Biochemist: Which surface does this antibody Fv cover on its target, a Sel1 repeat family protein from Hahella?

The target sequence: MSADMDASIDDLVLDKLILRKLALEAFDMLLEGAVDDARKVLTTVNRIKPGNPASTLGLALAERLQEPGRGCGHSVGDGQNGDPVLNCFQGLIWLQQGCEEEARALLAKASQSPDATAARLARDIIQHEIEGR

The starting Fv: VH: QVQLVQSGAEVKKPGASVKVSCKASGYTFTKYISHWVRQAPGQGLEWMGYIIFNIGFTSYHQNFKDRVTMTRDTSISTAYMELSRLRSDDTAVYYCAREGDSEDDTDGFDIWGQGTTVTVSS VL: DIVMSQSPSSLSASVGDRVTITCKSSQSSILDRYMGNFLAWYQQKPGKSPKLLIYWASKLASGVPDRFSGSGSGTDFTLTISSLQPEDFATYYCQQDGRYSTFGQGTKLEIK

Modelled complex:
Amino acid sequence: MSADMDASIDDLVLDKLILRKLALEAFDMLLEGAVDDARKVLTTVNRIKPGNPASTLGLALAERLQEPGRGCGHSVGDGQNGDPVLNCFQGLIWLQQGCEEEARALLAKASQSPDATAARLARDIIQHEIEGR
Amino acid sequence: QVQLVQSGAEVKKPGASVKVSCKASGYTFTKYISHWVRQAPGQGLEWMGYIIFNIGFTSYHQNFKDRVTMTRDTSISTAYMELSRLRSDDTAVYYCAREGDSEDDTDGFDIWGQGTTVTVSS
Amino acid sequence: DIVMSQSPSSLSASVGDRVTITCKSSQSSILDRYMGNFLAWYQQKPGKSPKLLIYWASKLASGVPDRFSGSGSGTDFTLTISSLQPEDFATYYCQQDGRYSTFGQGTKLEIK
């Protein structure tokens, strides 16, 4: 059916807009809990463009979401110098899952990051999704 | 010079299917997202879905996912939209559109086909 | 589903007027809020396909006169025509483009 074009997918060069669109689809899948589907899309993006930041971030999020056991509040890598942007998106996912206390704690830590972009993002999330509704 | 040329007008009965084509010329078709948007008479624009031409990935609006199929033929630079189980309220002009080229920091639907009128009547 | 509401639904104006059309989203996807702003504006004349005017809320598309400008963020956006020309009489649509895409209901701009 689609074998010939699908077989050549690894050799295709994709526009950065197309890669961004696929990443948006995958992040929405993560927020909805469709983690296996999101991993398939993110793996495809990463194969076509190795080292793509969105696919790297998304796959790291998918790994955290599939860890067995605790659900919300799972540690986000204090011992690995956790990526503060990754922590912001994990906080958003925990908010979607109803885990506001855990998300607030994670976002509060990210808001104090020396990474100005991550700190600003964390503060915006706290203000708009938790406090300023 | 850069154009999306659509197939001609169609008249259909309720319950039938329609397949509209959209042929690209004047540029490489493999690097875009092809969108389909319809407009009922006197109404606004309604987005139906897209296909990423080079890999065949599709995403459909919930209102159409059960009835729409988007495909493409890379050998003739053509995208297709098929809508099945037609109803009278599917009467509309159907447009294909290209999402812009991020290589030039352009986005949005920058090139549109001329539209294909589909009339569904008993 | 996001609803994009335009205001006004129609308006009459004279050549040379400054015209403002607004667009309001009923809500943003949480992801769209923090991943970028994909708001666009289109012009459509009767019997013709839509034409892109503005993308990313404020960026002018190629070939569009600089009397057109866009502004806004979050859920509130504005299209401005600084000095209306005869060829500007048309219907205008805003569009939120993310995972799904949603158009506003349109604003018909007529000559007074």
């Amino acid at each position: 059916m689609s074998a010939d074009m699908d077989a050549s997918i690894d050799d295709l060069v994709l526009d950065k807009l197309i890669l961004r669109k696929l990443a948006l689809e995958a992040f929405d899948m993560l927020l909805e809990g469709a983690v296996d589907d999101a991993r398939k899309v993110l793996t495809t993006v990463n194969r076509i463009k190795p080292g793509n930041p969105a696919s790297t971030l998304g796959l790291a999020l998918a790994e955290r979401l599939q860890e067995p056991g605790r659900g919300c509040g799972h540690s986000v890598g204090d011992g690995q110098n956790g990526d503060p942007v990754l922590n912001c998106f994990q906080g958003l996912i925990w908010l979607q899952q109803g885990c506001e206390e855990e998300a607030r704690a994670l976002l509060a830590k990210a808001s104090q990051s020396p990474d100005a972009t991550a700190a600003r993002l964390a503060r915006d999330i706290i203000q708009h999704e938790i406090e300023g509704r | 010079q850069v154009q999306l040329v659509q197939s001609g007008a169609e008249v259909k009965k309720p319950g039938a299917s329609v397949k509209v084509s959209c042929k690209a010329s004047g540029y490489t078709f493999t690097k875009y997202i092809s969108h389909w948007v319809r407009q009922a008479p006197g109404q606004g624009l309604e987005w139906m879905g897209y296909i990423i031409f080079n890999i065949g990935f599709t995403s459909y609006h919930q209102n159409f996912k059960d009835r729409v199929t988007m495909t493409r033929d890379t050998s003739i630079s053509t995208a297709y939209m098929e809508l099945s189980r037609l109803r009278s309220d599917d009467t509309a002009v159907y447009y294909c559109a290209r999402e812009g080229d991020s290589e030039d920091d352009t986005d949005g639907f920058d090139i549109w086909g001329q539209g294909t009128t589909v009339t569904v009547s008993s | 589903d996001i609803v994009m509401s335009q205001s006004p639904s129609s308006l009459s104006a004279s050549v040379g007027d400054r015209v403002t059309i607004t667009c309001k989203s009923s809500q943003s996807s949480i992801l769209d809020r923090y991943m970028g702003n994909f708001l666009a504006w289109y012009q459509q004349k009767p019997g013709k396909s839509p034409k892109l005017l503005i993308y990313w809320a404020s960026k002018l598309a190629s070939g569009v006169p600089d009397r057109f400008s866009g502004s806004g963020s979050g859920t509130d956006f504005t299209l401005t025509i600084s000095s209306l020309q005869p060829e500007d009489f048309a219907t205008y649509y805003c569009q939120q483009d993310g995972r799904y895409s949603t158009f506003g209901q349109g604003t018909k701009l007529e000559i007074k």

Structural biologist: It covers a mostly helical surface, where charged target residues such as Lys21, Glu25 and Asp28 lie beside hydrophobic Leu24, Phe27 and Leu92. Numbering is sequential along each chain, not by an antibody scheme. All structures and outcomes here are computed, not measured.

Biochemist: The first step is light-chain Leu31→Val + Met35→Trp. The leucine touches target Leu24, Phe27 and Asp28, the methionine Leu24 and Phe89. What is the expected outcome?

Structural biologist: Probably improved binding, so this becomes the working design. Valine keeps only target Leu24, while tryptophan covers Ala23, Leu24 and Phe27. Its broad ring may suit that hydrophobic patch, though neither substitution is isolated.

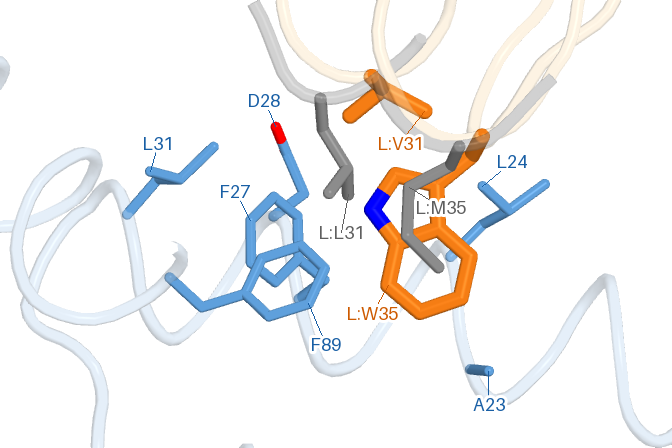
Light-chain Leu31→Val + Met35→Trp, with old side chains gray, new ones orange, and target residues including Ala23, Leu24 and Phe27 blue. Dashes in these pictures mark polar contacts in a single prediction; the text follows the consensus of the predictions, so the two can differ.

Biochemist: Heavy-chain Lys31 touches target Asp11 and Leu14; heavy-chain Ser34 has no steady contact. How would Lys31→Ser + Ser34→Met fare?

Structural biologist: Likely on par with the working design, which stays. Serine grazes target Val13, Asp15 and Ile18, and methionine makes no lasting contact. The lysine's contacts seem dispensable.

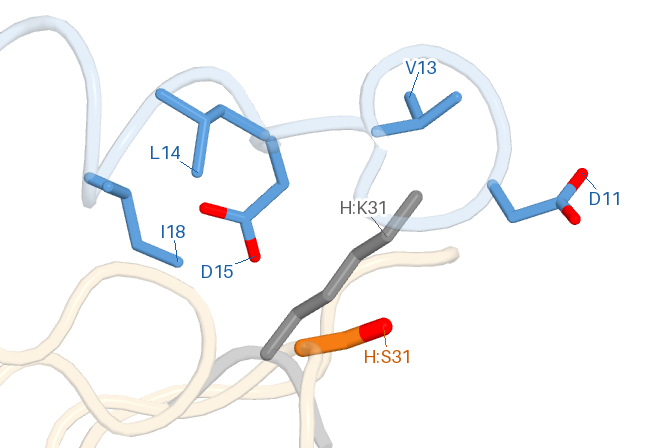
Heavy-chain Lys31→Ser near target Asp11, Leu14 and Asp15.

Biochemist: Does heavy-chain Lys31→Ser + light-chain Trp35→Ile favour binding? It replaces that same lysine and the ring on target Ala23, Leu24 and Phe27.

Structural biologist: It is predicted to disfavour it strongly. No reliable pose emerges, so the new contacts are unknown, but isoleucine may be too small for the patch.

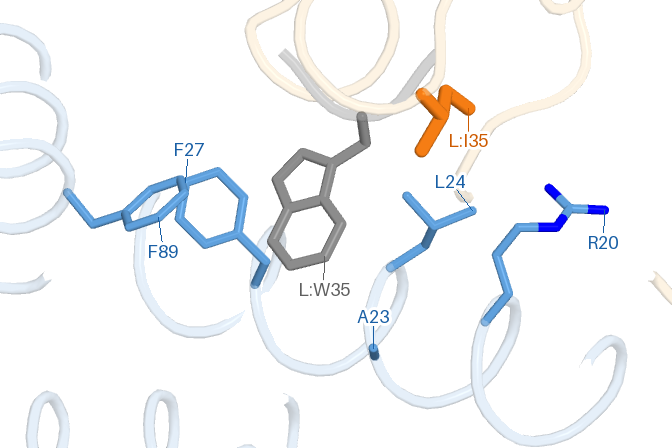
Light-chain Trp35→Ile, laid onto the earlier pose, near target Ala23, Leu24 and Phe27.

Biochemist: Light-chain Tyr34 touches target Leu92, Leu121 and Ile125 and hydrogen-bonds to Glu129. Light-chain Arg99 forms salt bridges with target Glu25, Asp28 and Glu32. Is binding preserved, improved or reduced following Tyr34→Thr + Arg99→Tyr?

Structural biologist: Greatly reduced, in the prediction. The binder cannot be placed with confidence; losing both hydrophobic packing and a charge facing three carboxylates is a plausible cause.

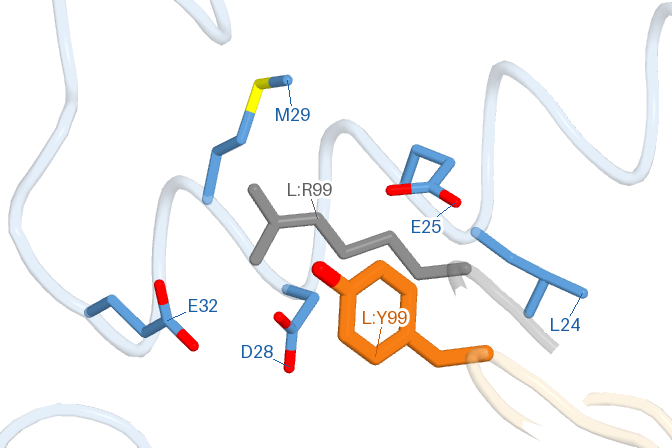
Light-chain Arg99→Tyr near target Glu25, Asp28 and Glu32.

Biochemist: With those same contacts at stake, what is expected of light-chain Tyr34→Ile + Arg99→Lys?

Structural biologist: Probably diminished binding. Isoleucine finds no steady partner, and lysine bridges only to target Asp28. Arginine's wider guanidinium group presumably reaches several acids more easily.

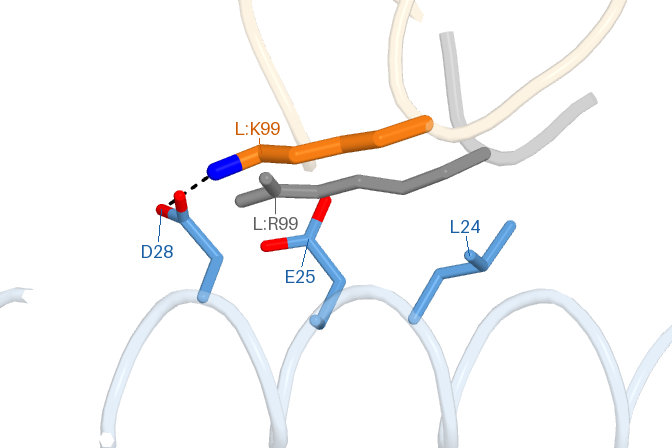
Light-chain Arg99→Lys near target Glu25 and Asp28, with the old binder laid onto the new pose.

Biochemist: How would heavy-chain Lys31→Ser + light-chain Arg33→Asp fare? The lysine touches target Asp11 and Leu14, and the arginine pairs with Glu129.

Structural biologist: Likely far better, and it becomes the working design. Serine brushes target Asp15 and Ile18, and aspartate has no steady contact. However, light-chain Ile30, Val31 and Tyr34 gain target Asp124, Leu31 and Leu57, respectively. The loop may settle more snugly, though neither substitution alone can take the credit.

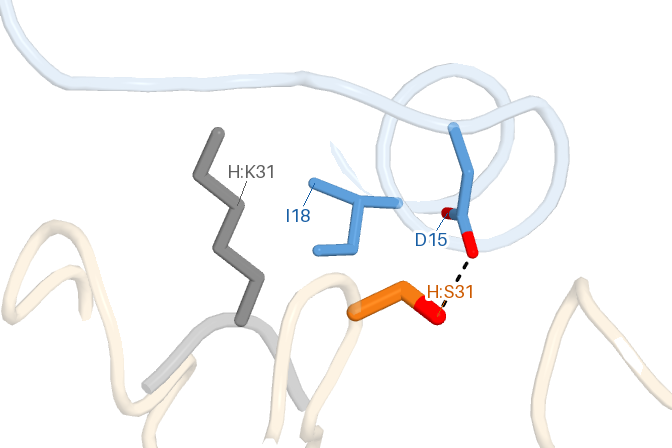
Heavy-chain Lys31→Ser near target Asp15 and Ile18, with the old binder laid onto the new pose.

Biochemist: Light-chain Ile30 rests against target Leu92, Asp124 and Ile125, while light-chain Gly36 skims target Arg20 and Leu24. Does Ile30→Val + Gly36→Asp favour binding or disfavour it?

Structural biologist: The prediction strongly disfavours it. The new valine touches target Leu121 and Ile125, aspartate only grazes Arg20, and light-chain Val31 loses target Leu24 and Phe27. A shorter side chain or the loss of glycine's flexibility could unseat the loop.

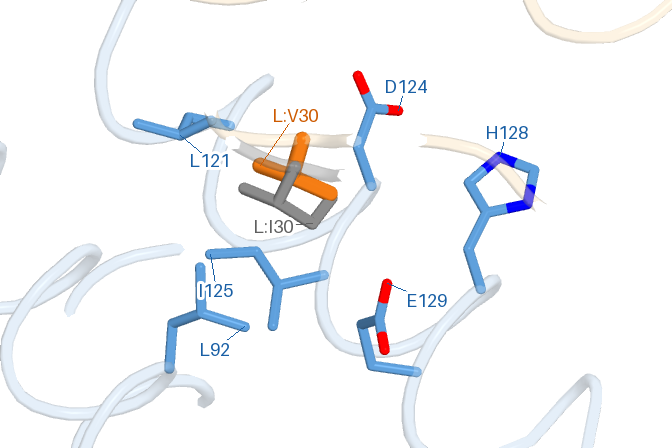
Light-chain Ile30→Val near target Leu92, Leu121 and Ile125.

Biochemist: Is binding preserved, improved or reduced following heavy-chain Ser31→Thr + Phe57→Tyr? The serine brushes target Asp15 and Ile18; the phenylalanine contacts Met5, Leu22, Glu25, Met29 and Val41.

Structural biologist: Preserved, as modelled, so the working design stays. Threonine meets target Ile18, while tyrosine hydrogen-bonds to Glu25 but loses Met5 and Val41. Gains and losses may cancel.

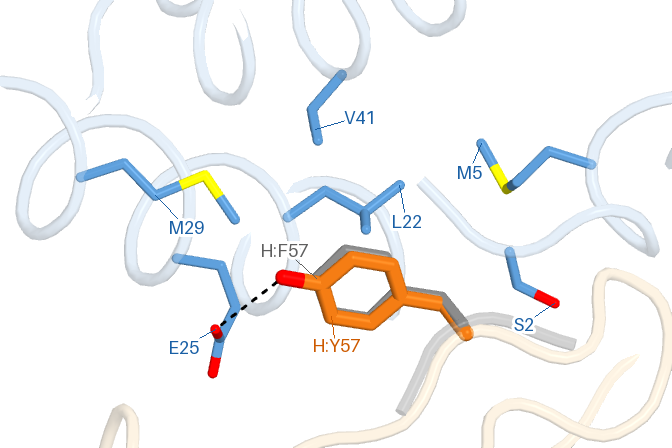
Heavy-chain Phe57→Tyr near target Leu22, Glu25 and Met29.

Biochemist: What is expected of heavy-chain Ser31→Asp + light-chain Trp35→Thr? That serine makes only glancing contacts, and the tryptophan now covers target Ala23, Leu24, Phe27, Pro53 and Ala54.

Structural biologist: Probably much diminished binding. Threonine hardly reaches target Arg20 and Leu24, and aspartate lies near Asp15. An uncovered hydrophobic patch and charge repulsion could both contribute.

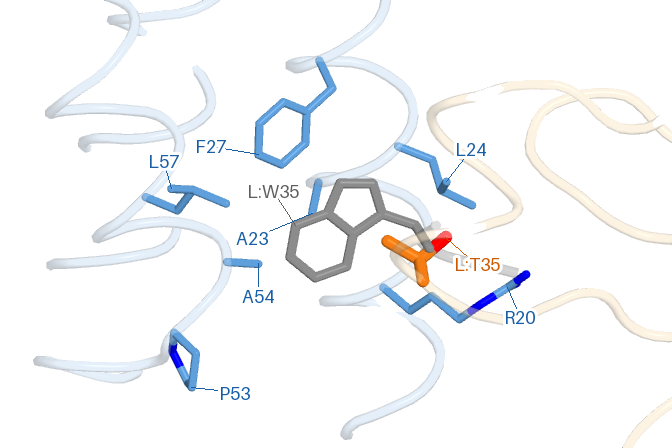
Light-chain Trp35→Thr near target Leu24, Phe27 and Pro53.

Biochemist: Heavy-chain Gly56 skims target Asp4 and Asp6, and light-chain Phe38 lies against target Arg20. How would Gly56→Ala + Phe38→Arg fare?

Structural biologist: Likely far worse than the working design. Alanine has no steady contact, the new arginine sits against target Arg20, and light-chain Trp35 loses target Pro53. The two positive charges probably repel.

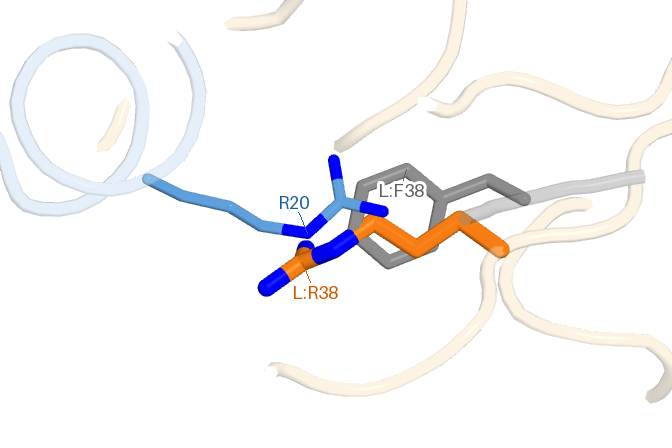
Light-chain Phe38→Arg beside target Arg20.

Biochemist: Does heavy-chain Phe57→Ile + light-chain Ile30→Pro favour binding? The phenylalanine sits among target Leu22, Met29 and Val41, the isoleucine on Leu92, Asp124 and Ile125.

Structural biologist: It is expected to disfavour it. The new isoleucine just reaches target Leu22, while proline keeps Leu92 and Ile125. Since tyrosine seems tolerated, heavy-chain position 57 may need an aromatic ring, though proline could also strain its own loop.

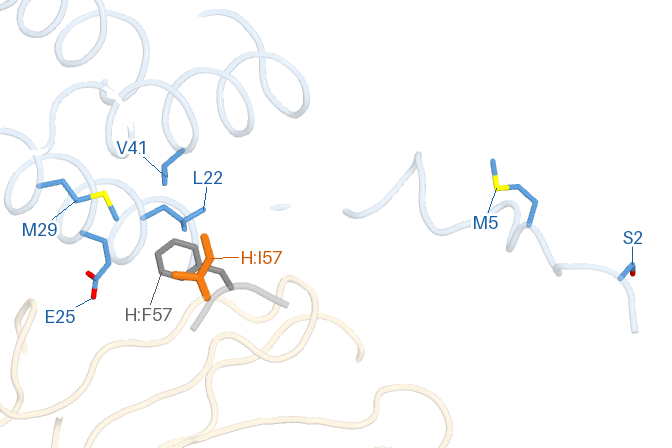
Heavy-chain Phe57→Ile near target Leu22, Met29 and Val41.

Biochemist: Light-chain Trp35 spans the patch around target Phe27 and Pro53; light-chain Trp56 has no steady contact. Is binding preserved, improved or reduced following Trp35→Tyr + Trp56→Glu?

Structural biologist: Sharply reduced, by prediction. Tyrosine keeps target Ala23, Leu24 and Ala54 but misses Phe27 and Pro53. The smaller ring may not suffice, and glutamate, also without a steady contact, might disturb neighbouring loops.

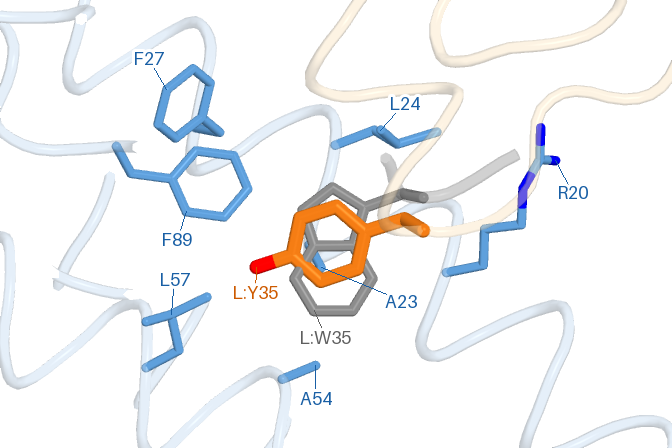
Light-chain Trp35→Tyr near target Ala23, Leu24 and Phe27.

Biochemist: Heavy-chain Tyr50 touches target Lys21 and hydrogen-bonds to Glu25, while light-chain Asp97 forms a salt bridge with that lysine. What is expected of Tyr50→Glu + Asp97→Tyr?

Structural biologist: Probably much weaker binding. Glutamate bridges to target Lys21, but the new tyrosine only grazes it, and heavy-chain positions 50 and 59 lose their hydrogen bonds to target Glu25. Moving the charge apparently cannot replace the original network.

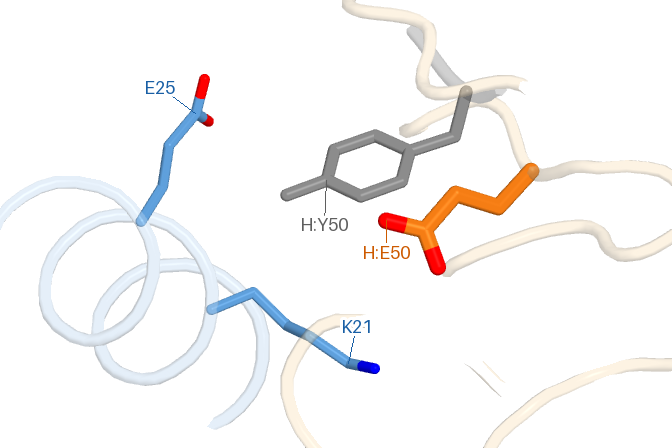
Heavy-chain Tyr50→Glu near target Lys21 and Glu25.

Biochemist: How would light-chain Ile30→Leu + Arg99→His fare? The isoleucine touches target Leu92, Asp124 and Ile125; the arginine bridges Glu25, Asp28 and Glu32.

Structural biologist: Likely far worse. Leucine contacts target Leu92 and Glu129, and histidine hydrogen-bonds to Glu25 without any salt bridge. Mostly neutral histidine probably suits this acidic patch poorly, and leucine's different branching may add to the cost.

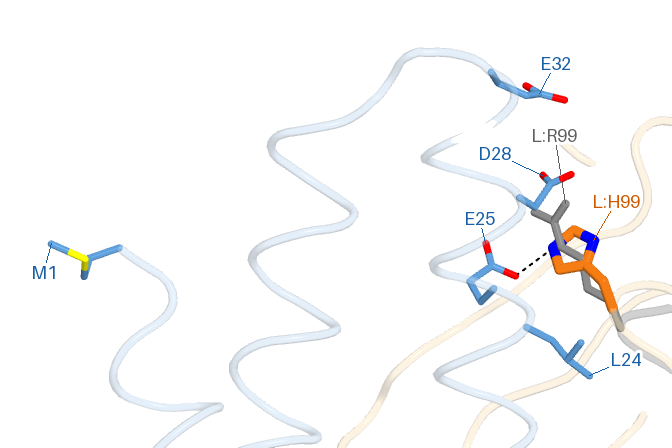
Light-chain Arg99→His near target Glu25, Asp28 and Glu32.

Biochemist: Does heavy-chain Ile52→Tyr + Ser59→Arg favour binding? The isoleucine touches target Ile18 and Leu22, and the serine hydrogen-bonds to Glu25.

Structural biologist: It is predicted to disfavour it heavily. Arginine pairs with target Asp28, but the pose shifts: tyrosine scarcely meets target Leu22, and heavy-chain Phe57 loses it. The larger side chains may not fit so close to the helix.

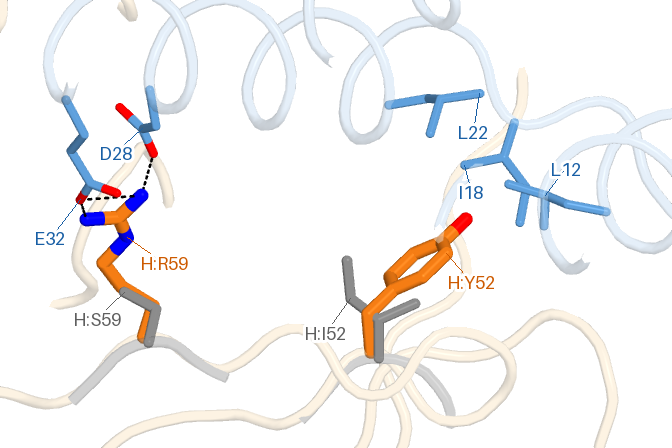
Heavy-chain Ile52→Tyr + Ser59→Arg near target Ile18, Leu22 and Asp28, with the old binder laid onto the new pose.

Biochemist: Which design comes out best overall?

Structural biologist: The one carrying heavy-chain Lys31→Ser and light-chain Leu31→Val + Arg33→Asp + Met35→Trp. It is predicted to bind far better than the start, with a confidently modelled interface.

Its sequence: VH: QVQLVQSGAEVKKPGASVKVSCKASGYTFTSYISHWVRQAPGQGLEWMGYIIFNIGFTSYHQNFKDRVTMTRDTSISTAYMELSRLRSDDTAVYYCAREGDSEDDTDGFDIWGQGTTVTVSS VL: DIVMSQSPSSLSASVGDRVTITCKSSQSSIVDDYWGNFLAWYQQKPGKSPKLLIYWASKLASGVPDRFSGSGSGTDFTLTISSLQPEDFATYYCQQDGRYSTFGQGTKLEIK

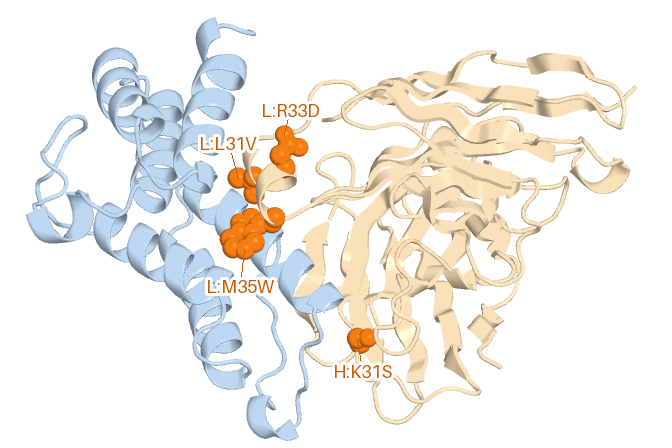
The final complex, with the target pale blue, the binder pale orange, and side chains that differ from the start as orange spheres.

Biochemist: So what does this target want from a binder?

Structural biologist: The substitutions come in pairs, so individual preferences are inferences. In the light chain, the predictions favour tryptophan at 35 over target Leu24 and Phe27, with Ile30, Val31 and Tyr34 extending the hydrophobic packing. They also favour light-chain Arg99 facing target Glu25, Asp28 and Glu32, and the acids light-chain Asp97 and heavy-chain Glu99 around target Lys21.

In the heavy chain, they favour an aromatic ring at 57, compact hydrophobic Ile52, and hydrogen bonds from Tyr50 and Ser59 to target Glu25. They argue against shrinking the aromatic anchors, placing a positive charge beside target Arg20, or crowding heavy-chain positions 52 and 59.